The target is the cell fate regulator YmcA (YheA/YmcA/DUF963 family) from Alicyclobacillus, or possibly one domain of it.

Target sequence: MDRNELWAEAEELADLLLKCPEIEAYLEAEASLREDAAAQAKMARLRELQEEIGTFQARQVPEAYYAHLIQEAESLLDELEKIPIVQAFLEAQQAVNDLLQEVTDRLAAAVRQRMHPHPPVQGTHTDHPPPSI

Starting minibinder sequence: EEEEESEEEEEEEKYDFFIVFLILVAVAIIIYLKTGSFSTFIFIFFNVILNVAELYAKATGEGTDDVKEFKEAWQKGGWRGAIRLALRSIRRR

Predicted complex (target, then binder):
């Protein structure tokens, strides 16, 4: 596959993806989450906890010594899940995950067709129909 | 002899998945350049790794259970699911 073909196909796909409602919703939700100070403070604390926990684990400290940090991290995750803007972000992530899975599968089929122009096999009935985009 | 032909087909599938990976990474880079959002790039890049890893595992039969488990956690919760999986892994250690 020529390098120019690879980049041109990637650019066309990126442009198509940027027009998808799923991608637009994700970008809007990500921007809204980034501007939510309360959610950002909880996520910043969560990052600190994960770093501290990782340090204790790397030094093989008994878990009882930092169990309260693990409990705080789990509590923060539960709190974040209840925030409506975080819920919207997670829903948007799920939609993009599904979209990218379908894109990956279709791209793999197209690449196989280009690299192996003879139709080889008929065993392709393993997937549900893709959702409309 | 026939085994060699089967192995050549498997090698061609691995090459196809590598090409798919390269194209999707280029897509992620282009989206980053057009949106300016690094967090979006990281999100898409993780998706690309997991989706291509699943295709590779399915084609070769190697590591399918581990890849499938992580991908399911990622798809159910995205960053939230990945964090919960990491926390559970930490507690088991």
């Amino acid at each position: 596959m020529d390098r120019n073909e690879l980049w041109a196909e990637a650019e066309e796909l990126a442009d198509l993806l940027l027009k998808c409602p799923e991608i637009e919703a994700y970008l809007e939700a990500e921007a809204s989450l980034r501007e939510d100070a309360a959610a950002q403070a909880k996520m910043a604390r969560l990052r600190e906890l994960q770093e501290e926990i990782g340090t204790f684990q790397a030094r093989q400290v008994p878990e009882a010594y930092y169990a309260h940090l693990i409990q705080e991290a789990e509590s923060l995750l539960d709190e974040l899940e209840k925030i409506p803007i975080v819920q919207a972000f997670l829903e948007a992530q799920q939609a993009v995950n599904d979209l990218l899975q379908e894109v990956t599968d279709r791209l793999a089929a197209a690449v196989r067709q280009r690299m192996h122009p003879h139709p080889p096999v008929q065993g392709t009935h393993t997937d549900h129909p893709p959702p409309s985009i | 002899e026939e085994e060699e032909e089967s192995e050549e087909e498997e090698e061609e599938e691995k090459y196809d998945f590598f090409i798919v990976f390269l194209i999707l990474v280029a897509v992620a880079i282009i989206i980053y350049l057009k949106t300016g959002s690094f967090s979006t790039f990281i999100f898409i890049f993780f998706n690309v790794i997991l989706n291509v890893a699943e295709l590779y595992a399915k084609a070769t039969g190697e590591g399918t259970d581990d890849v499938k488990e992580f991908k399911e956690a990622w798809q159910k919760g995205g960053w939230r699911g990945a964090i919960r999986l990491a926390l559970r892994s930490i507690r088991r250690r």

Every structure here, and every gain, loss or lack of change in binding, is a computational estimate rather than a measurement.

In the starting binder, D16 meets target V111, M115 and H116, F43 lies among target Y26, Q93, V96 and N97, N51 hydrogen-bonds to target T104, and R80 pairs with target E81. Could D16Q+F43Y+N51Q+R80W weaken the interaction?

Unlikely; it is predicted to stay similar, and the starting design is kept. Q16 retains the hydrogen bond to target H116, Y43 bonds to target Q93 and N97, and Q51 to target Q101. W80 trades the salt bridge for a hydrophobic patch including target M43, L77, L80 and L90, so gains and losses may cancel.

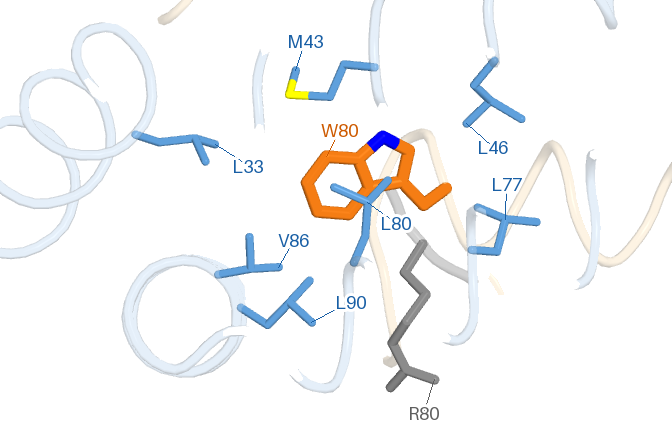
R80W is shown with the old side chain gray, the new one orange and target residues, including M43, L77, L80 and L90, blue. Only one of the repeated predictions is pictured each time, with dashes for its possible hydrogen bonds; the text counts only contacts that most of the models share.

Binder E12 touches target H116, I19 covers target V111, L24 rests against target T104 and L107, and Q75 grazes target Q94, N97 and Q101. What happens to binding with E12D+I19Q+L24V+Q75R?

Predicted binding gets weaker. D12 still reaches target H116 and R75 gains a salt bridge to target D98, but Q19 and V24 hardly reach their partners. Thinner hydrophobic contact along the binder's first helix is a plausible cause.

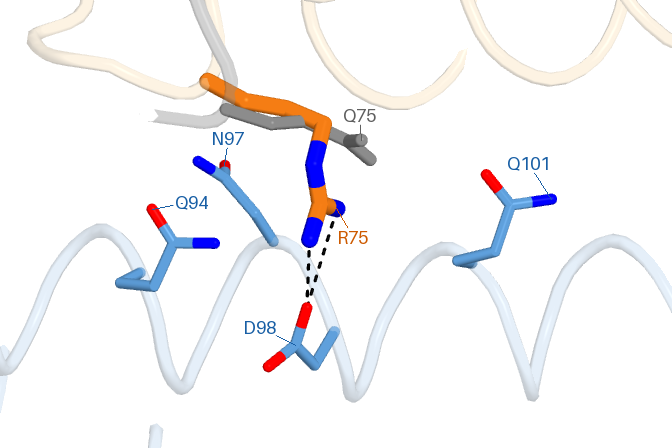
Q75R is shown beside target Q94, N97, D98 and Q101.

Binder I30 sits against target W7, A10, E11 and A14. On the second helix, T40 meets target Y26 and L27, F43 spans target Y26, Q93, V96 and N97, and I44 touches target L100. Does I30Y+T40M+F43H+I44Y bind less well than the best design so far?

Yes, far less well in the prediction. Y30 hydrogen-bonds to target E11 but leaves W7 and A10, while H43 bonds to target N97 but leaves Y26 and V96. M40 touches target I23 and Y26, and Y44 stays on target L100. The new polar bonds probably cannot repay the lost nonpolar contact, though no swap is isolated.

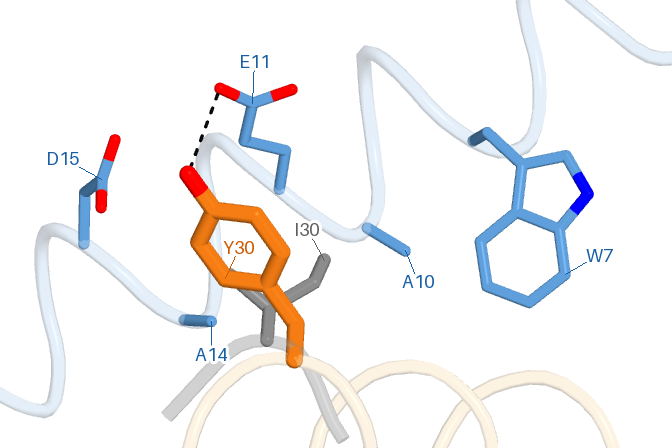
I30Y is shown with target W7, A10, E11 and A14.

Binder N51 lies against target Q101 and hydrogen-bonds to target T104. What is the net effect of N51H alone?

A net loss in predicted binding. H51 bonds to target N97 instead and adds contact with target L100, while binder F43 loses touch with N97. Since flexible glutamine is tolerated in the first round, the rigid ring may be disturbing this polar cluster.

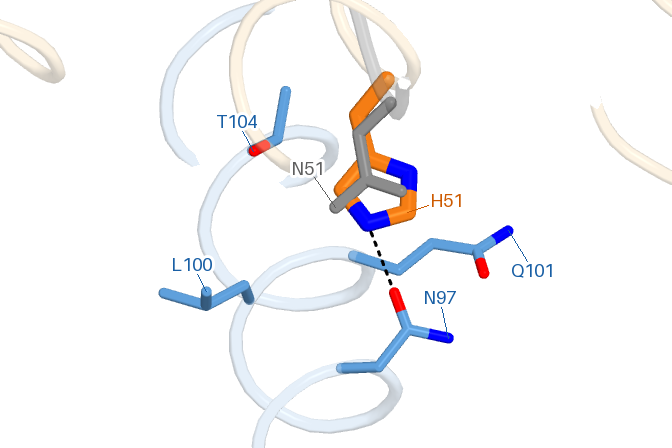
N51H is shown among target N97, L100, Q101 and T104.

Binder L24 contacts target T104 and L107, A26 meets target W7, S37 skims target E30 and R34, and N51 bonds to target T104. Could L24K+A26L+S37A+N51E weaken the interaction?

Yes, it is predicted to weaken it greatly. L26 reaches target L6, W7 and A10, K24 bonds to target T104, and A37 remains peripheral. E51 scarcely engages, and binder I44 and K71 lose target L100 and Q101, respectively. Putting charges at closely fitted positions 24 and 51 may be the cost, since charged groups resist giving up water.

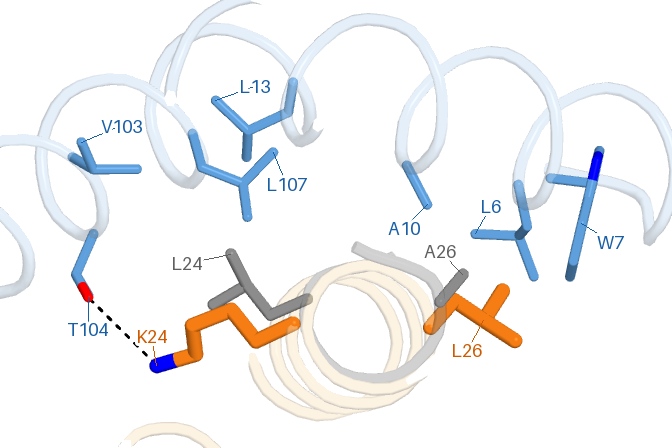
L24K+A26L is shown with target L6, W7, A10, T104 and L107.

Binder I23 nestles among target M1, L6 and L107, and R91 pairs with target E74. E54 only brushes target Q101, and K76 has no lasting partner. What happens with I23A+E54L+K76L+R91K?

Modelled binding gets weaker. A23 makes only faint contact with target A10 and L107, K91 loses the salt bridge, and the new leucines add little. The emptied hydrophobic space, the lost charge pair or both could be responsible.

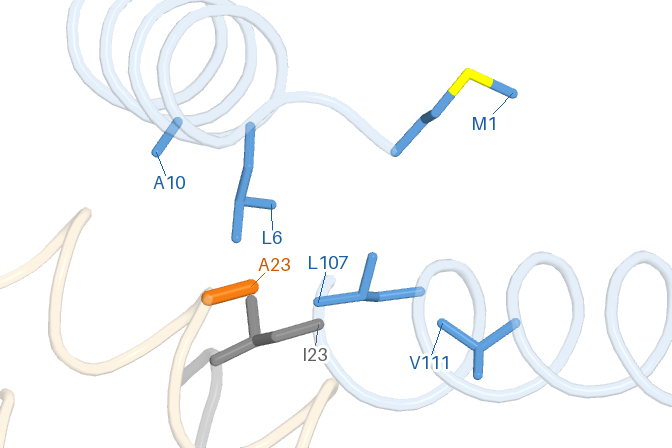
I23A is shown with target M1, L6, A10 and L107.

Binder E12 rests against target H116. Does the E12H variant bind less well than the best design so far?

No, it is predicted to bind about as well, and the swap is not kept. H12 adds a hydrogen bond to target H116, but a bond to a loop residue at the interface's edge may be worth little more than one to water.

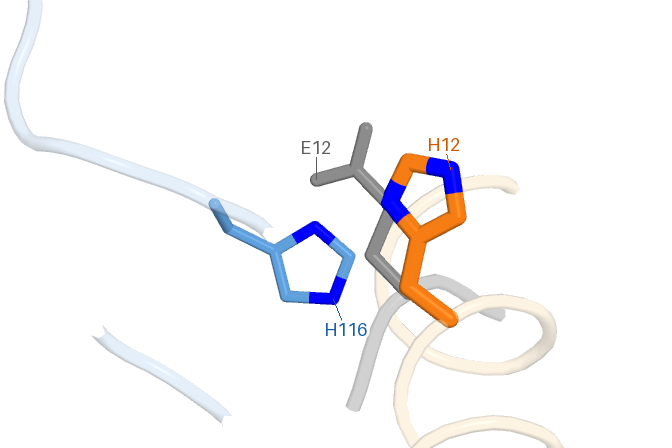
E12H is shown next to target H116.

Binder I19 contacts target V111. What is the net effect of I19V?

No net effect is predicted, so I19 stays. V19 keeps target V111 and also touches M115, suggesting that a slightly smaller hydrophobic side chain can do the same job.

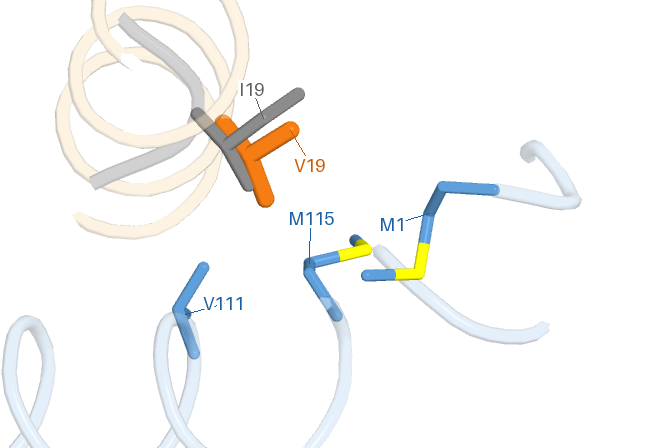
I19V is shown with target M1, V111 and M115.

On the binder's fourth helix, I83 touches target Q50. Could I83F weaken the interaction?

Unlikely; it is predicted to strengthen it, and this becomes the best design so far. F83 keeps target Q50 and extends to L46 and A73, while binder W79, L87 and I90 gain target R47, I70 and E63, respectively. The larger ring probably fills space between target helices that isoleucine leaves open, helping its neighbours settle too.

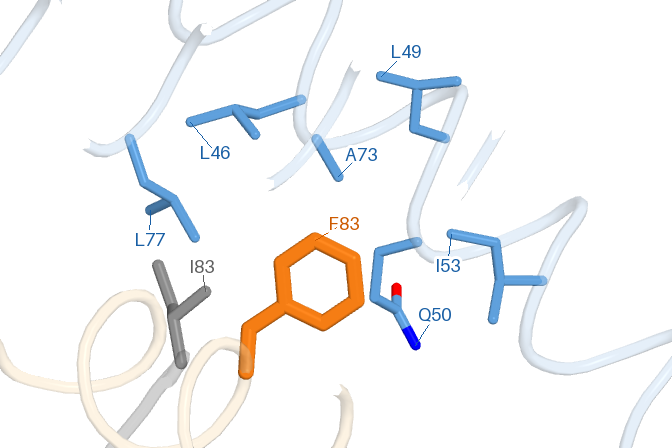
I83F is shown among target L46, Q50, I53, A73 and L77.

Binder F43 fits against target Y26, Q93, V96 and N97. What happens to binding if we go with F43W?

It is predicted to get weaker. W43 gains a hydrogen bond to target N97 and loses V96. Tyrosine also gives up V96 in the first round without an overall penalty, so the bulk or shape of tryptophan is the likelier problem.

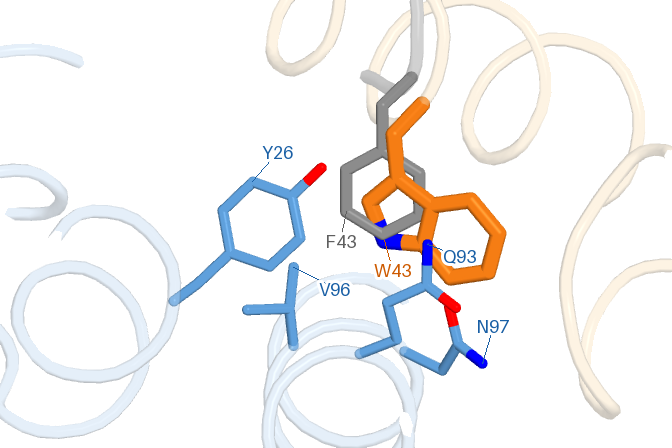
F43W is shown with target Y26, Q93, V96 and N97.

Binder D16 touches target V111 and bonds to H116, I30 and F43 occupy their sites by target W7 and Y26, and R92 has no stable contact. Does D16W+I30L+F43Y+R92S bind less well than the best design so far?

No, about as well by computation, and the swaps are set aside. W16 lies against target A108, R112 and M115, L30 keeps target A10, E11 and A14 but not W7, Y43 bonds to target N97, and S92 stays free. The conservative swaps at 30 and 43 seem tolerable, though effects may offset one another.

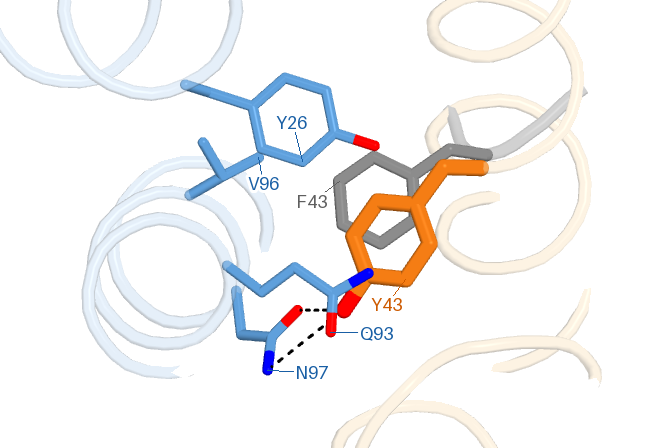
F43Y is shown with target Y26, Q93, V96 and N97.

In the best design so far, binder Q75 touches target N97 and makes a backbone hydrogen bond to it. What is the net effect of Q75T?

Essentially none on predicted binding, so Q75 stays. T75 moves to target Q94, and binder L22 and I23 pick up target L6 and A10. The lost bond is apparently dispensable or compensated.

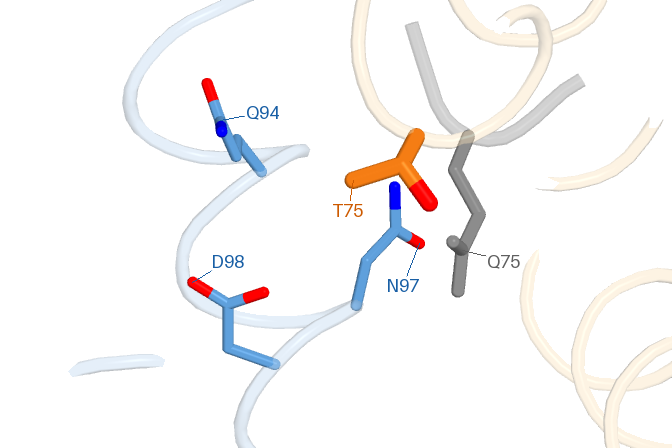
Q75T is shown beside target Q94, N97 and D98.

Binder E5 has no stable partner, Y15 grazes target M115, V27 faces target A10, L13 and A14, and R91 touches target I70 and pairs with E74. Could E5M+Y15R+V27A+R91H weaken the interaction?

Unlikely; it is expected to stay similar, and nothing is carried forward. A27 keeps valine's partners, while M5, R15 and H91 contribute little or no contact. Losing the salt bridge at 91 is tolerated here, which points toward I23A as the more harmful swap in the sixth round.

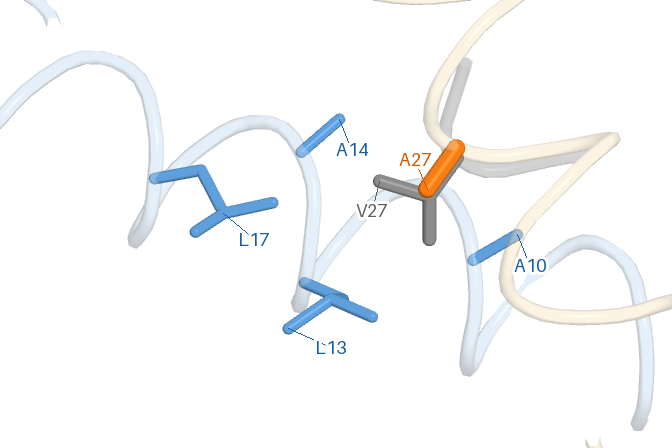
V27A is shown facing target A10, L13, A14 and L17.

Binder A59 and G63 make no lasting contact, and Q75 meets target N97. R80 now lies against target M43 and L77, close to the positive target R47. What happens with A59E+G63D+Q75R+R80M?

Predicted binding improves, and all four swaps join I83F in the best design so far. R75 keeps the backbone bond to target N97 and adds a salt bridge to D98, M80 settles against target L77 and L80, and E59 and D63 remain unengaged. The new charge pair and relief of repulsion are both plausible reasons, but neither is isolated, and Q75R also belongs to the losing second round.

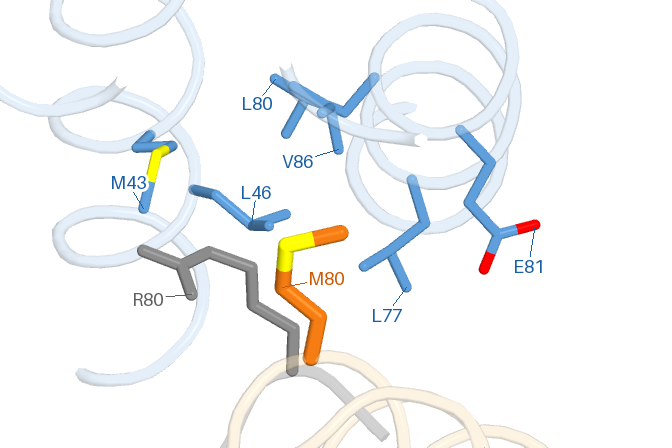
R80M is shown among target M43, L46, L77, L80 and E81.

Binder G78, in the loop before the fourth helix, just brushes target Q93. Does the G78N variant bind less well than the best design so far?

Yes, less well in the model, even though N78 hydrogen-bonds to target Q93. The contacts do not explain this; perhaps the loop needs a backbone shape that glycine adopts more easily.

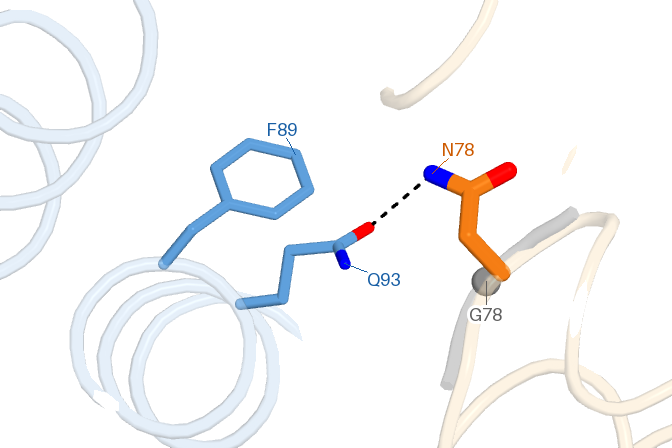
G78N is shown near target F89 and Q93.

Binder A86 has no persistent contact with the target. What is the net effect of A86K?

No net effect is predicted, and A86 stays. K86 hydrogen-bonds to target Q57, but restraining a long, flexible side chain may cost about what the bond provides.

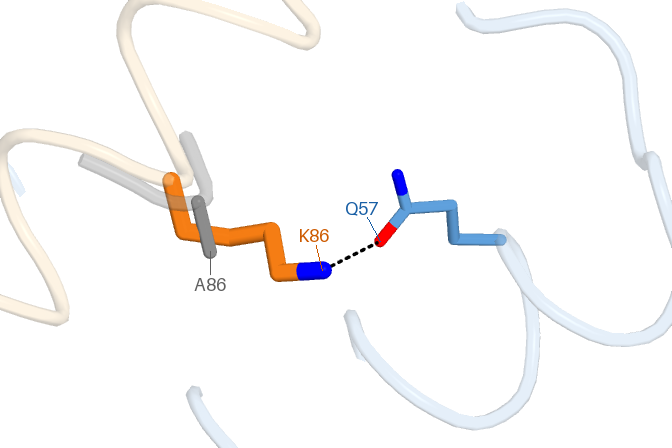
A86K is shown next to target Q57.

Binder E1 is unengaged, I30 contacts target W7, A10, E11 and A14, F43 contacts target Y26, Q93, V96 and N97, and R75 bonds with target N97 and D98. Could E1T+I30Q+F43W+R75L weaken the interaction?

Yes, the predicted loss is large. T1 stays free, Q30 loses target A14, W43 keeps only target Y26 and Q93, and L75 touches target N97 without the salt bridge. F43W is already unfavorable alone, and the changes at 30 and 75 probably add to the damage.

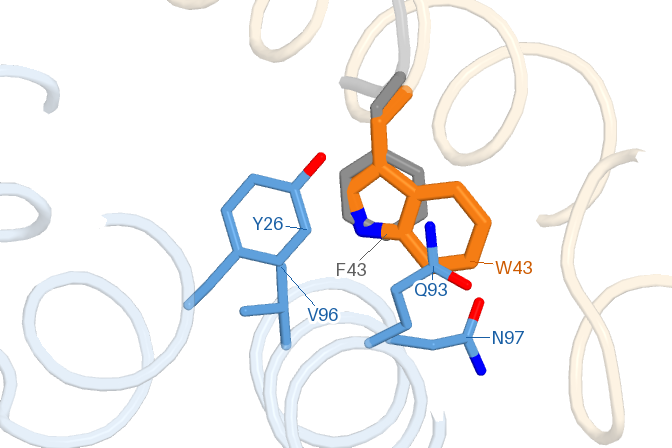
F43W is shown against target Y26, Q93, V96 and N97.

Binder V27 faces target A10, L13 and A14, S39 bonds to target E30 and R34, K71 bonds to target Q101, and F83 spans target L46, Q50 and A73. What happens with V27T+S39T+K71F+F83N?

Computed binding gets weaker. Both threonines preserve the earlier contacts, and T27 adds a bond to the backbone of target A10. F71 loses its partner, however, and N83 only hydrogen-bonds to target Q50. Given the gain from I83F alone, removing that ring is the leading suspect.

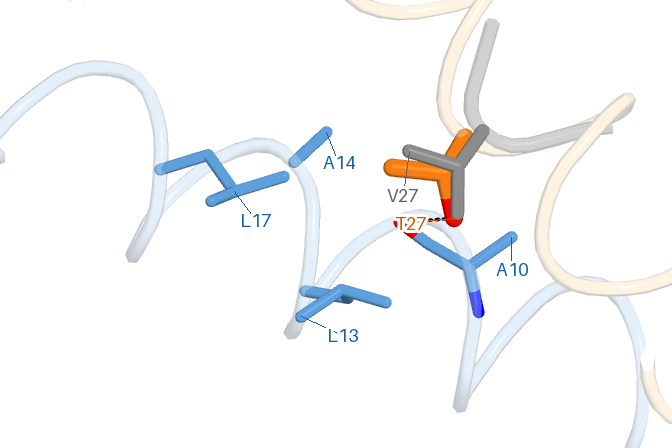
V27T is shown facing target A10, L13, A14 and L17.

The best design overall is A59E+G63D+Q75R+R80M+I83F, which has a confidently modelled interface and is predicted to bind better than the start.

Final sequence: EEEEESEEEEEEEKYDFFIVFLILVAVAIIIYLKTGSFSTFIFIFFNVILNVAELYAKETGEDTDDVKEFKEAWRKGGWMGAFRLALRSIRRR

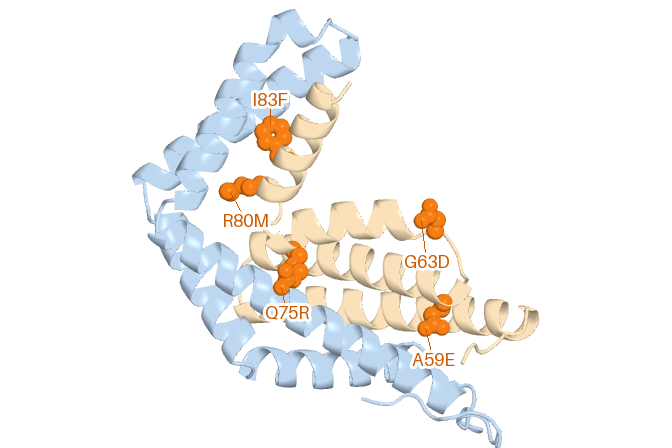
The whole final complex is shown with the target pale blue, the binder pale orange and the side chains that differ from the start as orange spheres.

The predictions favor a hydrophobic face on the binder's first helix, where I19, V20, I23, L24, V27, I30 and I31 cover the target's N-terminal helix and the stretch around L107 and V111. Valine at 19, alanine at 27 and leucine at 30 appear tolerated, whereas designs that shrink 23 or 24, or put polar groups at 19, 24 or 30, fare worse, always alongside other swaps. In the middle of the binder, they favor phenylalanine or perhaps tyrosine at 43, a neutral amide at 51, and polar partners for the target's polar residues: binder S39 for target E30 and R34, N47 for target N97, K71 for target Q101 and probably R75 for target D98.

On the binder's fourth helix, the clearest predicted gain comes from phenylalanine at 83, reaching target L46, Q50 and A73. Methionine at 80 appears to suit target L77 and L80, with binder R84 and R91 pairing with nearby target acids. The predictions argue against tryptophan at 43, histidine at 51 and asparagine in place of binder G78, and they give no reward for the extra peripheral hydrogen bonds tried at 12 and 86.